Side-chain edits in a minibinder against flagellar protein FliS

Target, flagellar protein FliS from Peptococcaceae: MNTATPERLLVMLYDGLLRFMNEAGLALKDRQLEQAHRALIRAQEIVLELRSTLKMEVAPELADSLRSLYTFFYEKLIEANRTKTLEPLTEITGMVTELRNSFQQAEQQVLAAKEGRECV

Starting binder: MDKEKIIKFLKKLIKEIREFKKKLEKEIKENEGKEEFKKVNEKLKRILKRAEKIEKFIENFLEKLEKGEEIDIEIEIAKLLTMLVKLLIQVYIQ

Computed backbone of the complex, before any changes:
């Protein structure tokens, strides 16, 4: 992890977030409330980490929009844990996935431009 | 924030989106037919397509708010912000 690029670390955080959200969703469906609680706490922690990485001086409109979204995601994860219901999770999963894919696409384009030739 | 403030925000944002679209359309037209700008123009067209989707979303959102339709405003704002972030990533990072 210490050698990963910032772009790669960001995608890895999103992947972790989605993994814990999926775990929480499955646990809620099975009424495994302790497992759901633990997964939702981990998801909340990742959203707070994502929010802490924002740099307003580089792209202030982007950072401001992301801060608002991360706050919204955090509140929905809190709501899911408070109510033990799936609806707050299902409301945000698509948005989180879209953001993750956009950041992954950006990472891949930067990487491709730098490498030129890759021995596979 | 109430309905009136949301409508004011959306009207300001759609003006900014429309101005951005005009700049893209002008640059695309100026690059048209120039082989050295073909890749750049393809990127600009993709960005323009995202801006068009945002404009249509805001128009529909405004229409529903003004008609008094029952919508979850918080969810619709989050959808809008997601679309904006995707545009900005493409502009600033890609």
């Amino acid at each position: 992890m210490n050698t990963a690029t910032p772009e790669r670390l960001l995608v890895m955080l999103y992947d972790g977030l989605l993994r814990f959200m999926n775990e929480a969703g499955l646990a809620l469906k099975d009424r495994q409330l302790e497992q759901a609680h633990r997964a939702l706490i981990r998801a909340q922690e990742i959203v707070l980490e994502l929010r802490s990485t924002l740099k307003m001086e580089v792209a202030p409109e982007l950072a401001d929009s992301l801060r608002s979204l991360y706050t919204f995601f955090y509140e929905k994860l809190i709501e899911a844990n408070r109510t033990k219901t799936l609806e707050p999770l299902t409301e945000i999963t698509g948005m989180v996935t879209e953001l993750r894919n956009s950041f992954q696409q950006a990472e891949q384009q930067v990487l491709a431009a730098k490498e030129g030739r890759e021995c596979v | 924030m109430d309905k009136e403030k949301i409508i004011k925000f959306l009207k300001k944002l759609i003006k900014e989106i429309r101005e951005f679209k005009k700049k893209l359309e002008k640059e695309i037209k100026e690059n048209e037919g120039k082989e050295e700008f073909k890749k750049v123009n393809e990127k600009l067209k993709r960005i323009l397509k995202r801006a068009e989707k945002i404009e249509k979303f805001i128009e529909n959102f405004l229409e529903k708010l003004e008609k008094g339709e029952e919508i979850d405003i918080e969810i619709e704002i989050a959808k809008l912000l997601t679309m904006l972030v995707k545009l900005l990533i493409q502009v600033y990072i890609q």

All structures and outcomes described here were predicted by computation, and none was measured experimentally.

1. The binder mutant Thr82→Ser + Gln94→Phe was predicted to bind far less strongly than the starting design, which remained the current lead. Thr82, in the binder's third helix, had rested against target Met95, Glu98 and Leu99, and the terminal Gln94 against target Ala106 and Gln109. The mutant could not be placed reliably on FliS. Losing the threonine methyl group may have loosened the fit, although the new phenylalanine could also have been responsible.

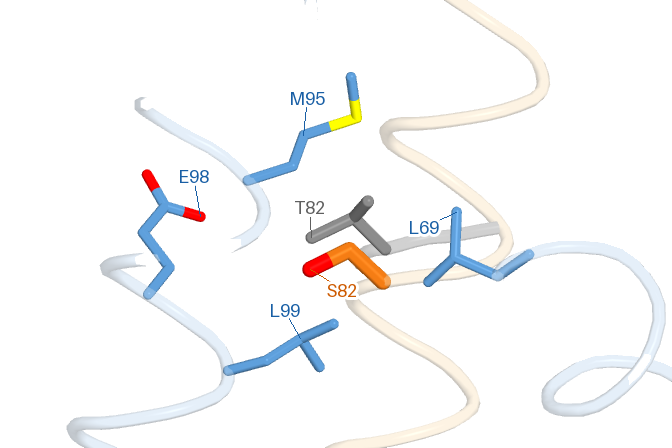
Thr82→Ser, with the old side chain in gray, the new one in orange, and target Leu69, Met95, Glu98 and Leu99 in blue. Each close-up shows one of several predicted models, with close polar atoms joined by dashes; some don't hold up in repeat predictions, and the text doesn't count them.

2. Predicted binding after Ala78→Thr + Leu88→Asn was far worse than that of the current lead. On the third helix, Ala78 had met target Phe72 and Met95, while Leu88 had met target Glu61 and Leu62. No dependable complex emerged. Crowding by a branched side chain at 78 and loss of nonpolar surface at 88 were both plausible causes.

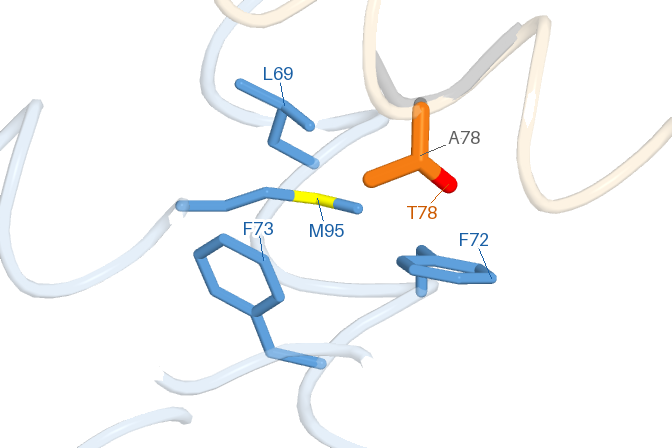
Ala78→Thr, overlaid on the earlier design's pose, with target Leu69, Phe72, Phe73 and Met95.

3. The computed effect of Leu81→Met + Thr82→Asp on binding was strongly detrimental. Binder Leu81 had lain against target Leu69, next to the patch covered by Thr82. The mutant's position was uncertain, but aspartate would have brought a negative charge toward target Glu98 and its hydrophobic neighbors, a likely mismatch.

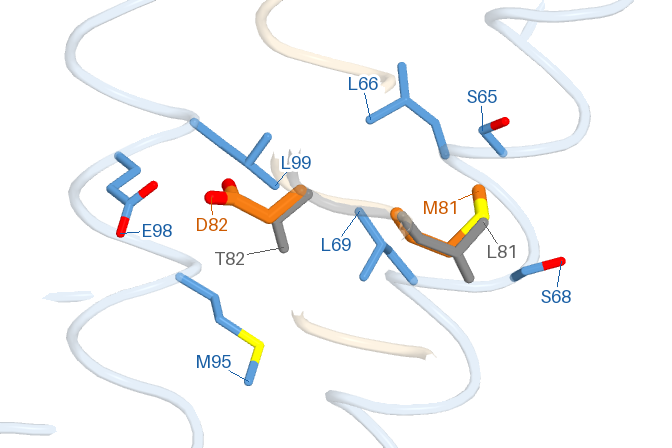
Thr82→Asp and Leu81→Met, overlaid on the earlier design's pose, near target Leu69, Met95, Glu98 and Leu99.

4. With Leu81→Met + Thr82→Tyr + Lys86→Asn, modelled engagement with the target faded sharply. Binder Lys86 had formed a salt bridge with target Glu98, which neutral asparagine could not reproduce, and tyrosine may have been too large for the threonine's site. Without a trustworthy arrangement of the two chains, these explanations remained inferences.

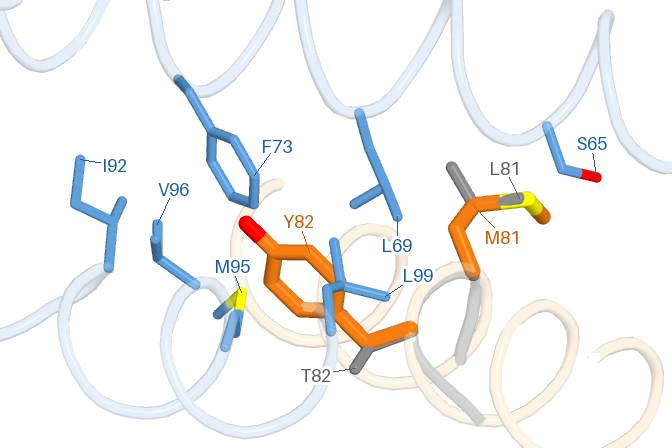
Thr82→Tyr and Leu81→Met, overlaid on the earlier design's pose, near target Leu69, Phe73, Met95 and Leu99.

5. The Phe20→Thr + Leu81→Lys mutant was predicted to bind more strongly than the current lead, and both edits were carried forward. Lys81 kept the contact with target Leu69 and added packing and a hydrogen bond with target Ser68. Lysine, a hydrocarbon stem with a polar tip, seemed suited to this mixed surface. Binder Ile89 and Tyr92 also gained contact with target Leu62. Position 20, in the first helix, had no lasting target contact before or after, but an indirect contribution could not be excluded.

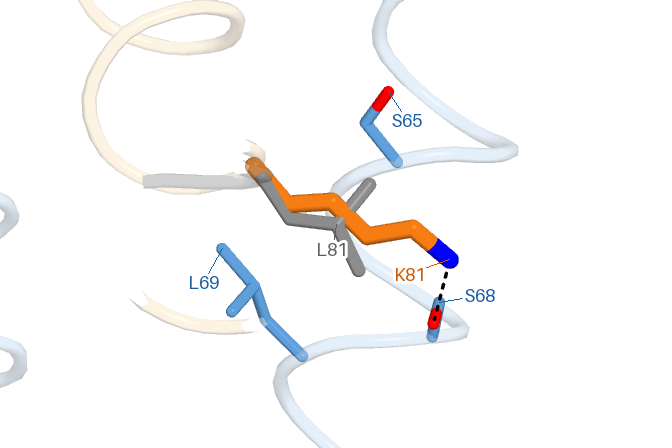
Leu81→Lys beside target Ser65, Ser68 and Leu69.

6. After Lys81→Trp + Ile89→Glu, computed binding was far worse than that of the current lead. The first edit removed the amine that had bonded to target Ser68; the second put a carboxylate where isoleucine had touched target Leu62 and Phe103. No binding mode was established, possibly because burying a charge against such nonpolar residues is costly.

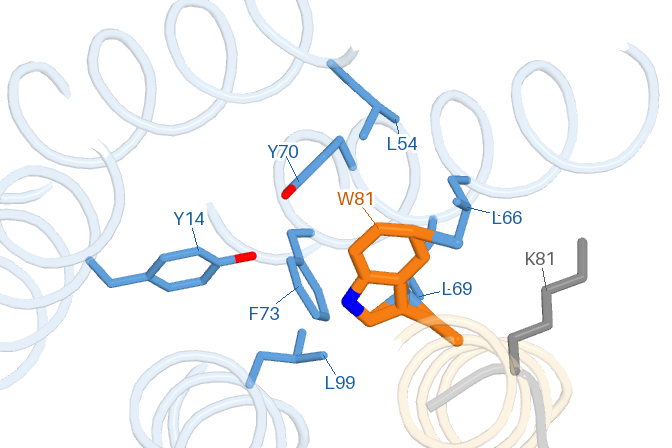
Lys81→Trp with target residues including Leu66, Leu69, Tyr70 and Phe73.

7. The predicted effect of Lys43→His + Ile75→Leu was favorable, and this mutant became the current lead. In the third helix, Ile75 had contacted target Phe72 and Glu91, whereas Leu75 contacted only Phe72. Binder Ile89 lost its contact with target Leu62, and position 43, in the second helix, made no persistent contact in either form. These changes did not explain the gain.

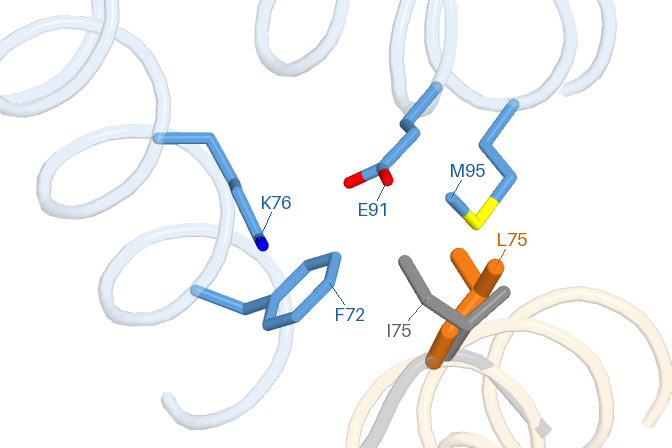
Ile75→Leu among target Phe72, Lys76, Glu91 and Met95.

8. The Leu75→Tyr + Lys81→Gln + Val85→Tyr mutant's engagement was predicted to weaken greatly. Val85, midway along the binding helix, had nestled among target Leu62, Ser65, Leu66 and Leu99, where an aromatic ring may not have fitted. The mutant's placement was unresolved, and the edits facing target Phe72 and Ser68 could have shared the blame.

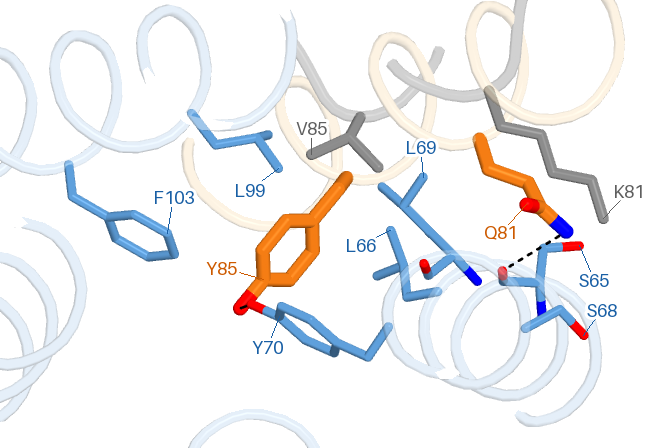
Val85→Tyr and Lys81→Gln near target Ser65, Leu66, Ser68 and Leu99.

9. The Val40→Arg + His43→Arg + Lys67→Ser mutant was expected to bind about as strongly as the current lead, which was retained. All three positions lay in the binder's second helix and had lacked stable target contacts. Only Arg43 reached FliS, grazing Gln109, consistent with the neutral outcome.

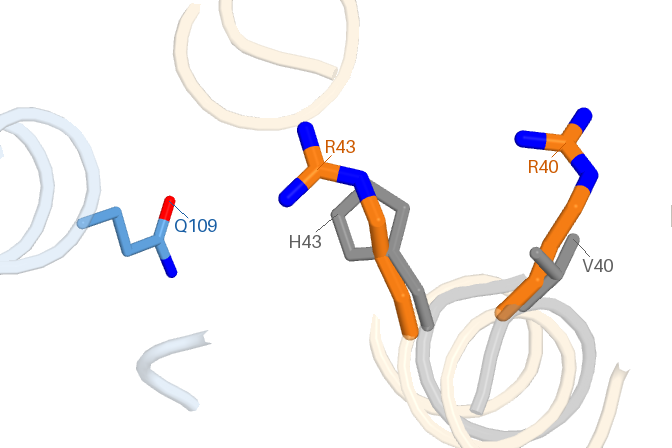
His43→Arg and Val40→Arg with target Gln109.

10. Modelled binding after Asp72→Ala + Glu74→Lys + Val85→Tyr fell far below that of the current lead. Binder Asp72, in a loop, had sat near the like charge of target Glu91, and binder Glu74 had only brushed target Phe72. Any relief of repulsion was insufficient to yield a well-defined complex. Tyr85 again came under suspicion, although it was not tested alone.

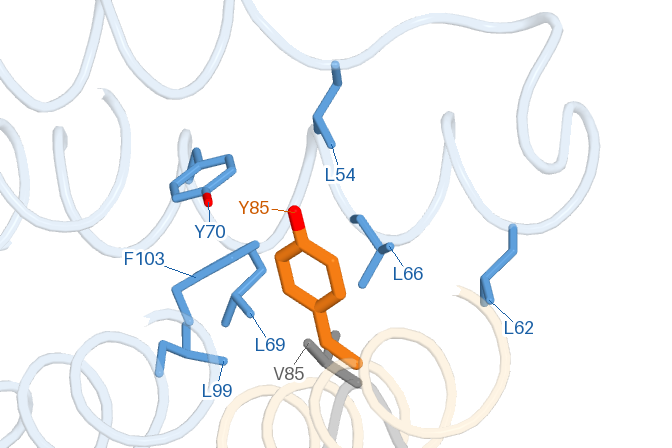
Val85→Tyr among target Leu62, Leu66, Leu69, Leu99 and Phe103.

11. The effect of Lys79→Gln + Thr82→Gln + Tyr92→Met on predicted binding was severely detrimental. Binder Lys79 had made glancing contact with target Met95, and Tyr92 had leaned on target Ala59 and Leu62. The new contacts could not be assigned. A longer polar side chain at 82, or loss of the ring at 92, may have spoiled the fit.

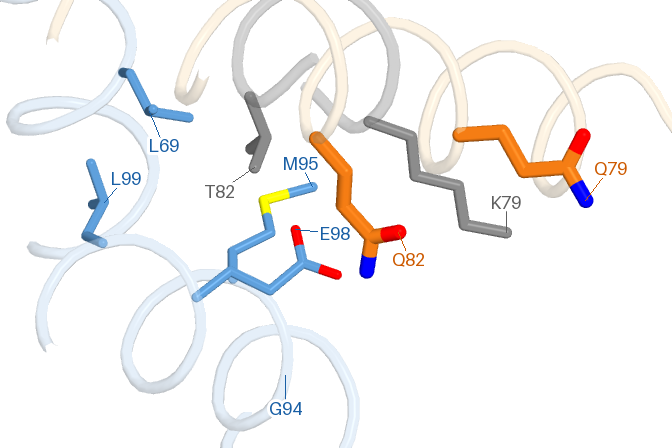
Thr82→Gln and Lys79→Gln near target Met95, Glu98 and Leu99.

12. With Lys81→Ala + Ile89→Tyr, computed engagement dropped steeply. Alanine was probably too short to span target Ser68 and Leu69 as lysine had, while tyrosine added bulk where Ile89 had met target Phe103. The mutant had no reliable docked structure in which to examine either idea.

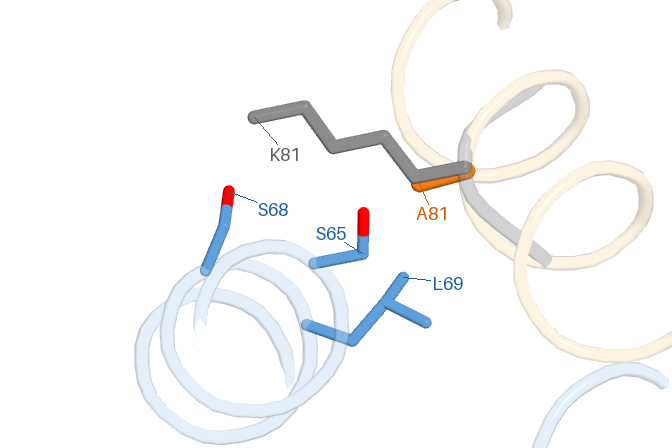
Lys81→Ala, overlaid on the earlier design's pose, with target Ser65, Ser68 and Leu69.

13. The Ala78→Val + Tyr92→Leu mutant was predicted to bind much less strongly than the current lead. Both replacements were hydrophobic, like the target residues their predecessors had touched: Phe72 and Met95 for Ala78, Ala59 and Leu62 for Tyr92. Yet the binder's orientation became uncertain, suggesting that shape mattered as well as nonpolar character.

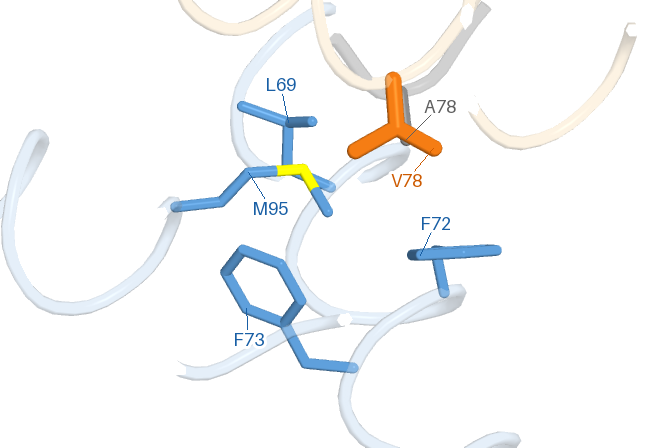
Ala78→Val facing target Leu69, Phe72, Phe73 and Met95.

14. Predicted binding after Val40→Arg + Ile54→Val + Glu76→Lys was better than that of the current lead, and all three edits were kept. Neither the old nor the new residues, at 40 and 54 in the second helix and 76 in the third, touched the target consistently, so the contacts offered no explanation. A more positive net charge or altered packing within the binder might have helped.

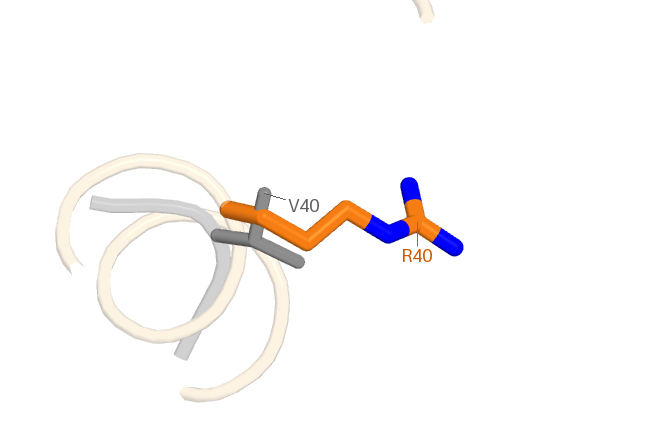
Val40→Arg, with no target residue close enough to be drawn.

15. The modelled effect of Lys39→Glu + Lys81→Arg + Val85→Leu on binding was highly unfavorable. Arg81 kept the lysine's contact with target Ser68 but lost Leu69. Leu85 retained the valine's partners and added target Leu69, while binder Leu88 parted from target Glu61. Position 39, in the second helix, still made no steady contact. The larger residues may have displaced the binding helix, despite the wider reach at 85.

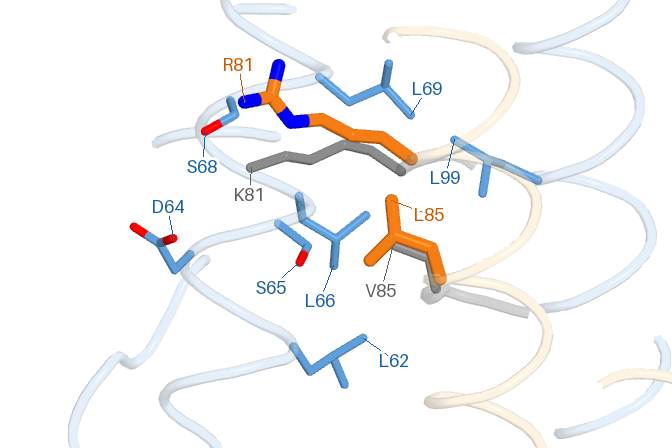
Val85→Leu and Lys81→Arg near target Leu62, Ser65, Ser68 and Leu69.

16. The Lys39→Thr + Val85→Leu + Tyr92→His mutant's predicted engagement diminished greatly, and no credible complex formed in the model. Binder Lys39 had no regular target partner to lose. Enlarging Val85 between target Leu62, Leu66 and Leu99 was a likelier cause, as was offering a smaller, more polar ring to target Ala59 and Leu62.

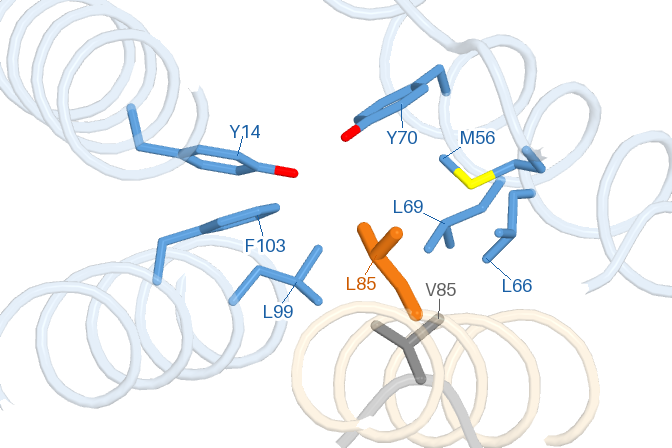
Val85→Leu with target Leu66, Leu69, Tyr70, Leu99 and Phe103.

17. The Ala78→Leu + Lys86→Tyr + Ile93→Leu mutant was computed to bind far more weakly than the current lead. The edits added bulk opposite target Phe72 and Met95, removed the charge paired with target Glu98, and reshaped the side chain adjoining target Ala106 and Gln109. The resulting geometry was doubtful, and their contributions could not be separated.

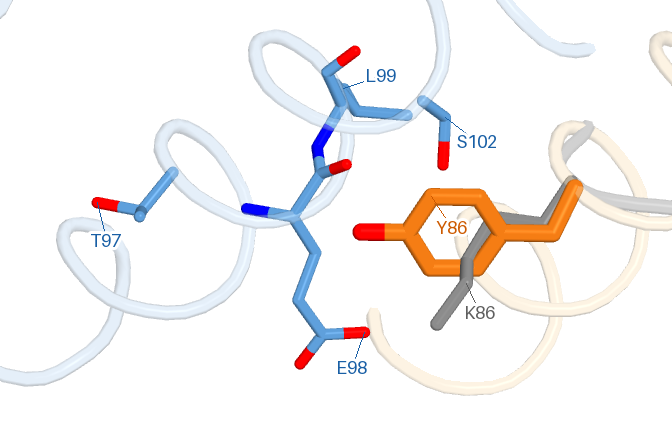
Lys86→Tyr, overlaid on the earlier design's pose, with target Thr97, Glu98, Leu99 and Ser102.

18. Expected binding after Ala78→Trp + Ile93→Tyr was far worse than that of the current lead. Trp78 reached target Ser68 and Leu69 in addition to Phe72 and Met95, while Tyr93 kept target Ala106 but lost Gln109. Binder Leu75, Val85 and Lys86 gained packing against target Glu91, Leu69 and Glu98, respectively; binder Lys81, Thr82 and Val85 lost it against target Ser68, Glu98 and Leu62. The large rings appeared to have shifted the helix, making new contacts at the expense of established ones.

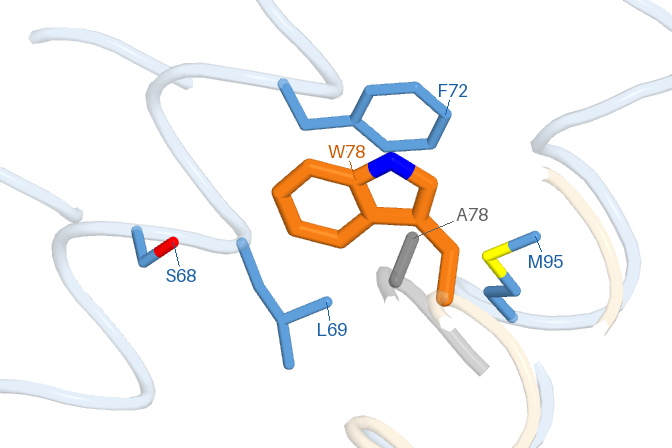
Ala78→Trp against target Ser68, Leu69, Phe72 and Met95.

The best design overall was mutant 14, predicted to bind far better than the starting binder, with a confidently modelled interface. It carried Phe20→Thr + Val40→Arg + Lys43→His + Ile54→Val + Ile75→Leu + Glu76→Lys + Leu81→Lys.

Final binder: MDKEKIIKFLKKLIKEIRETKKKLEKEIKENEGKEEFKKRNEHLKRILKRAEKVEKFIENFLEKLEKGEEIDIELKIAKLKTMLVKLLIQVYIQ

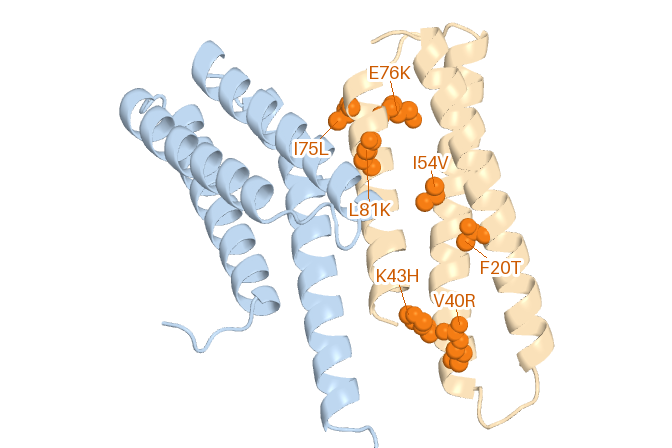
The whole final complex, with the target in pale blue, the binder in pale orange and the side chains that differ from the start as orange spheres.

The predictions favored a binder that laid one helix along a largely hydrophobic surface of FliS, with compact side chains at its center: Ala78 against target Phe72 and Met95, Thr82 against target Met95, Glu98 and Leu99, and Val85 among target Leu62, Ser65, Leu66 and Leu99. Two lysines accompanied them. Lys86 paired with target Glu98, and Lys81 lay across target Ser68 and Leu69, although its hydrogen bond was absent from the final model. Farther along, larger hydrophobic residues were favored: Leu88 at target Glu61 and Leu62, Ile89 at target Phe103, aromatic Tyr92 at target Ala59 and Leu62, and Ile93 at target Ala106 and Gln109.

The predictions disfavored mutants that enlarged binder position 78 or 85, replaced Thr82 or either lysine, made 88 or 89 more polar, or exchanged Tyr92 or Ile93. Because every mutant combined edits, these preferences were inferred from patterns and were not isolated effects. Predicted gains came only when the compact central residues were left intact and the edits fell beside them or away from the interface.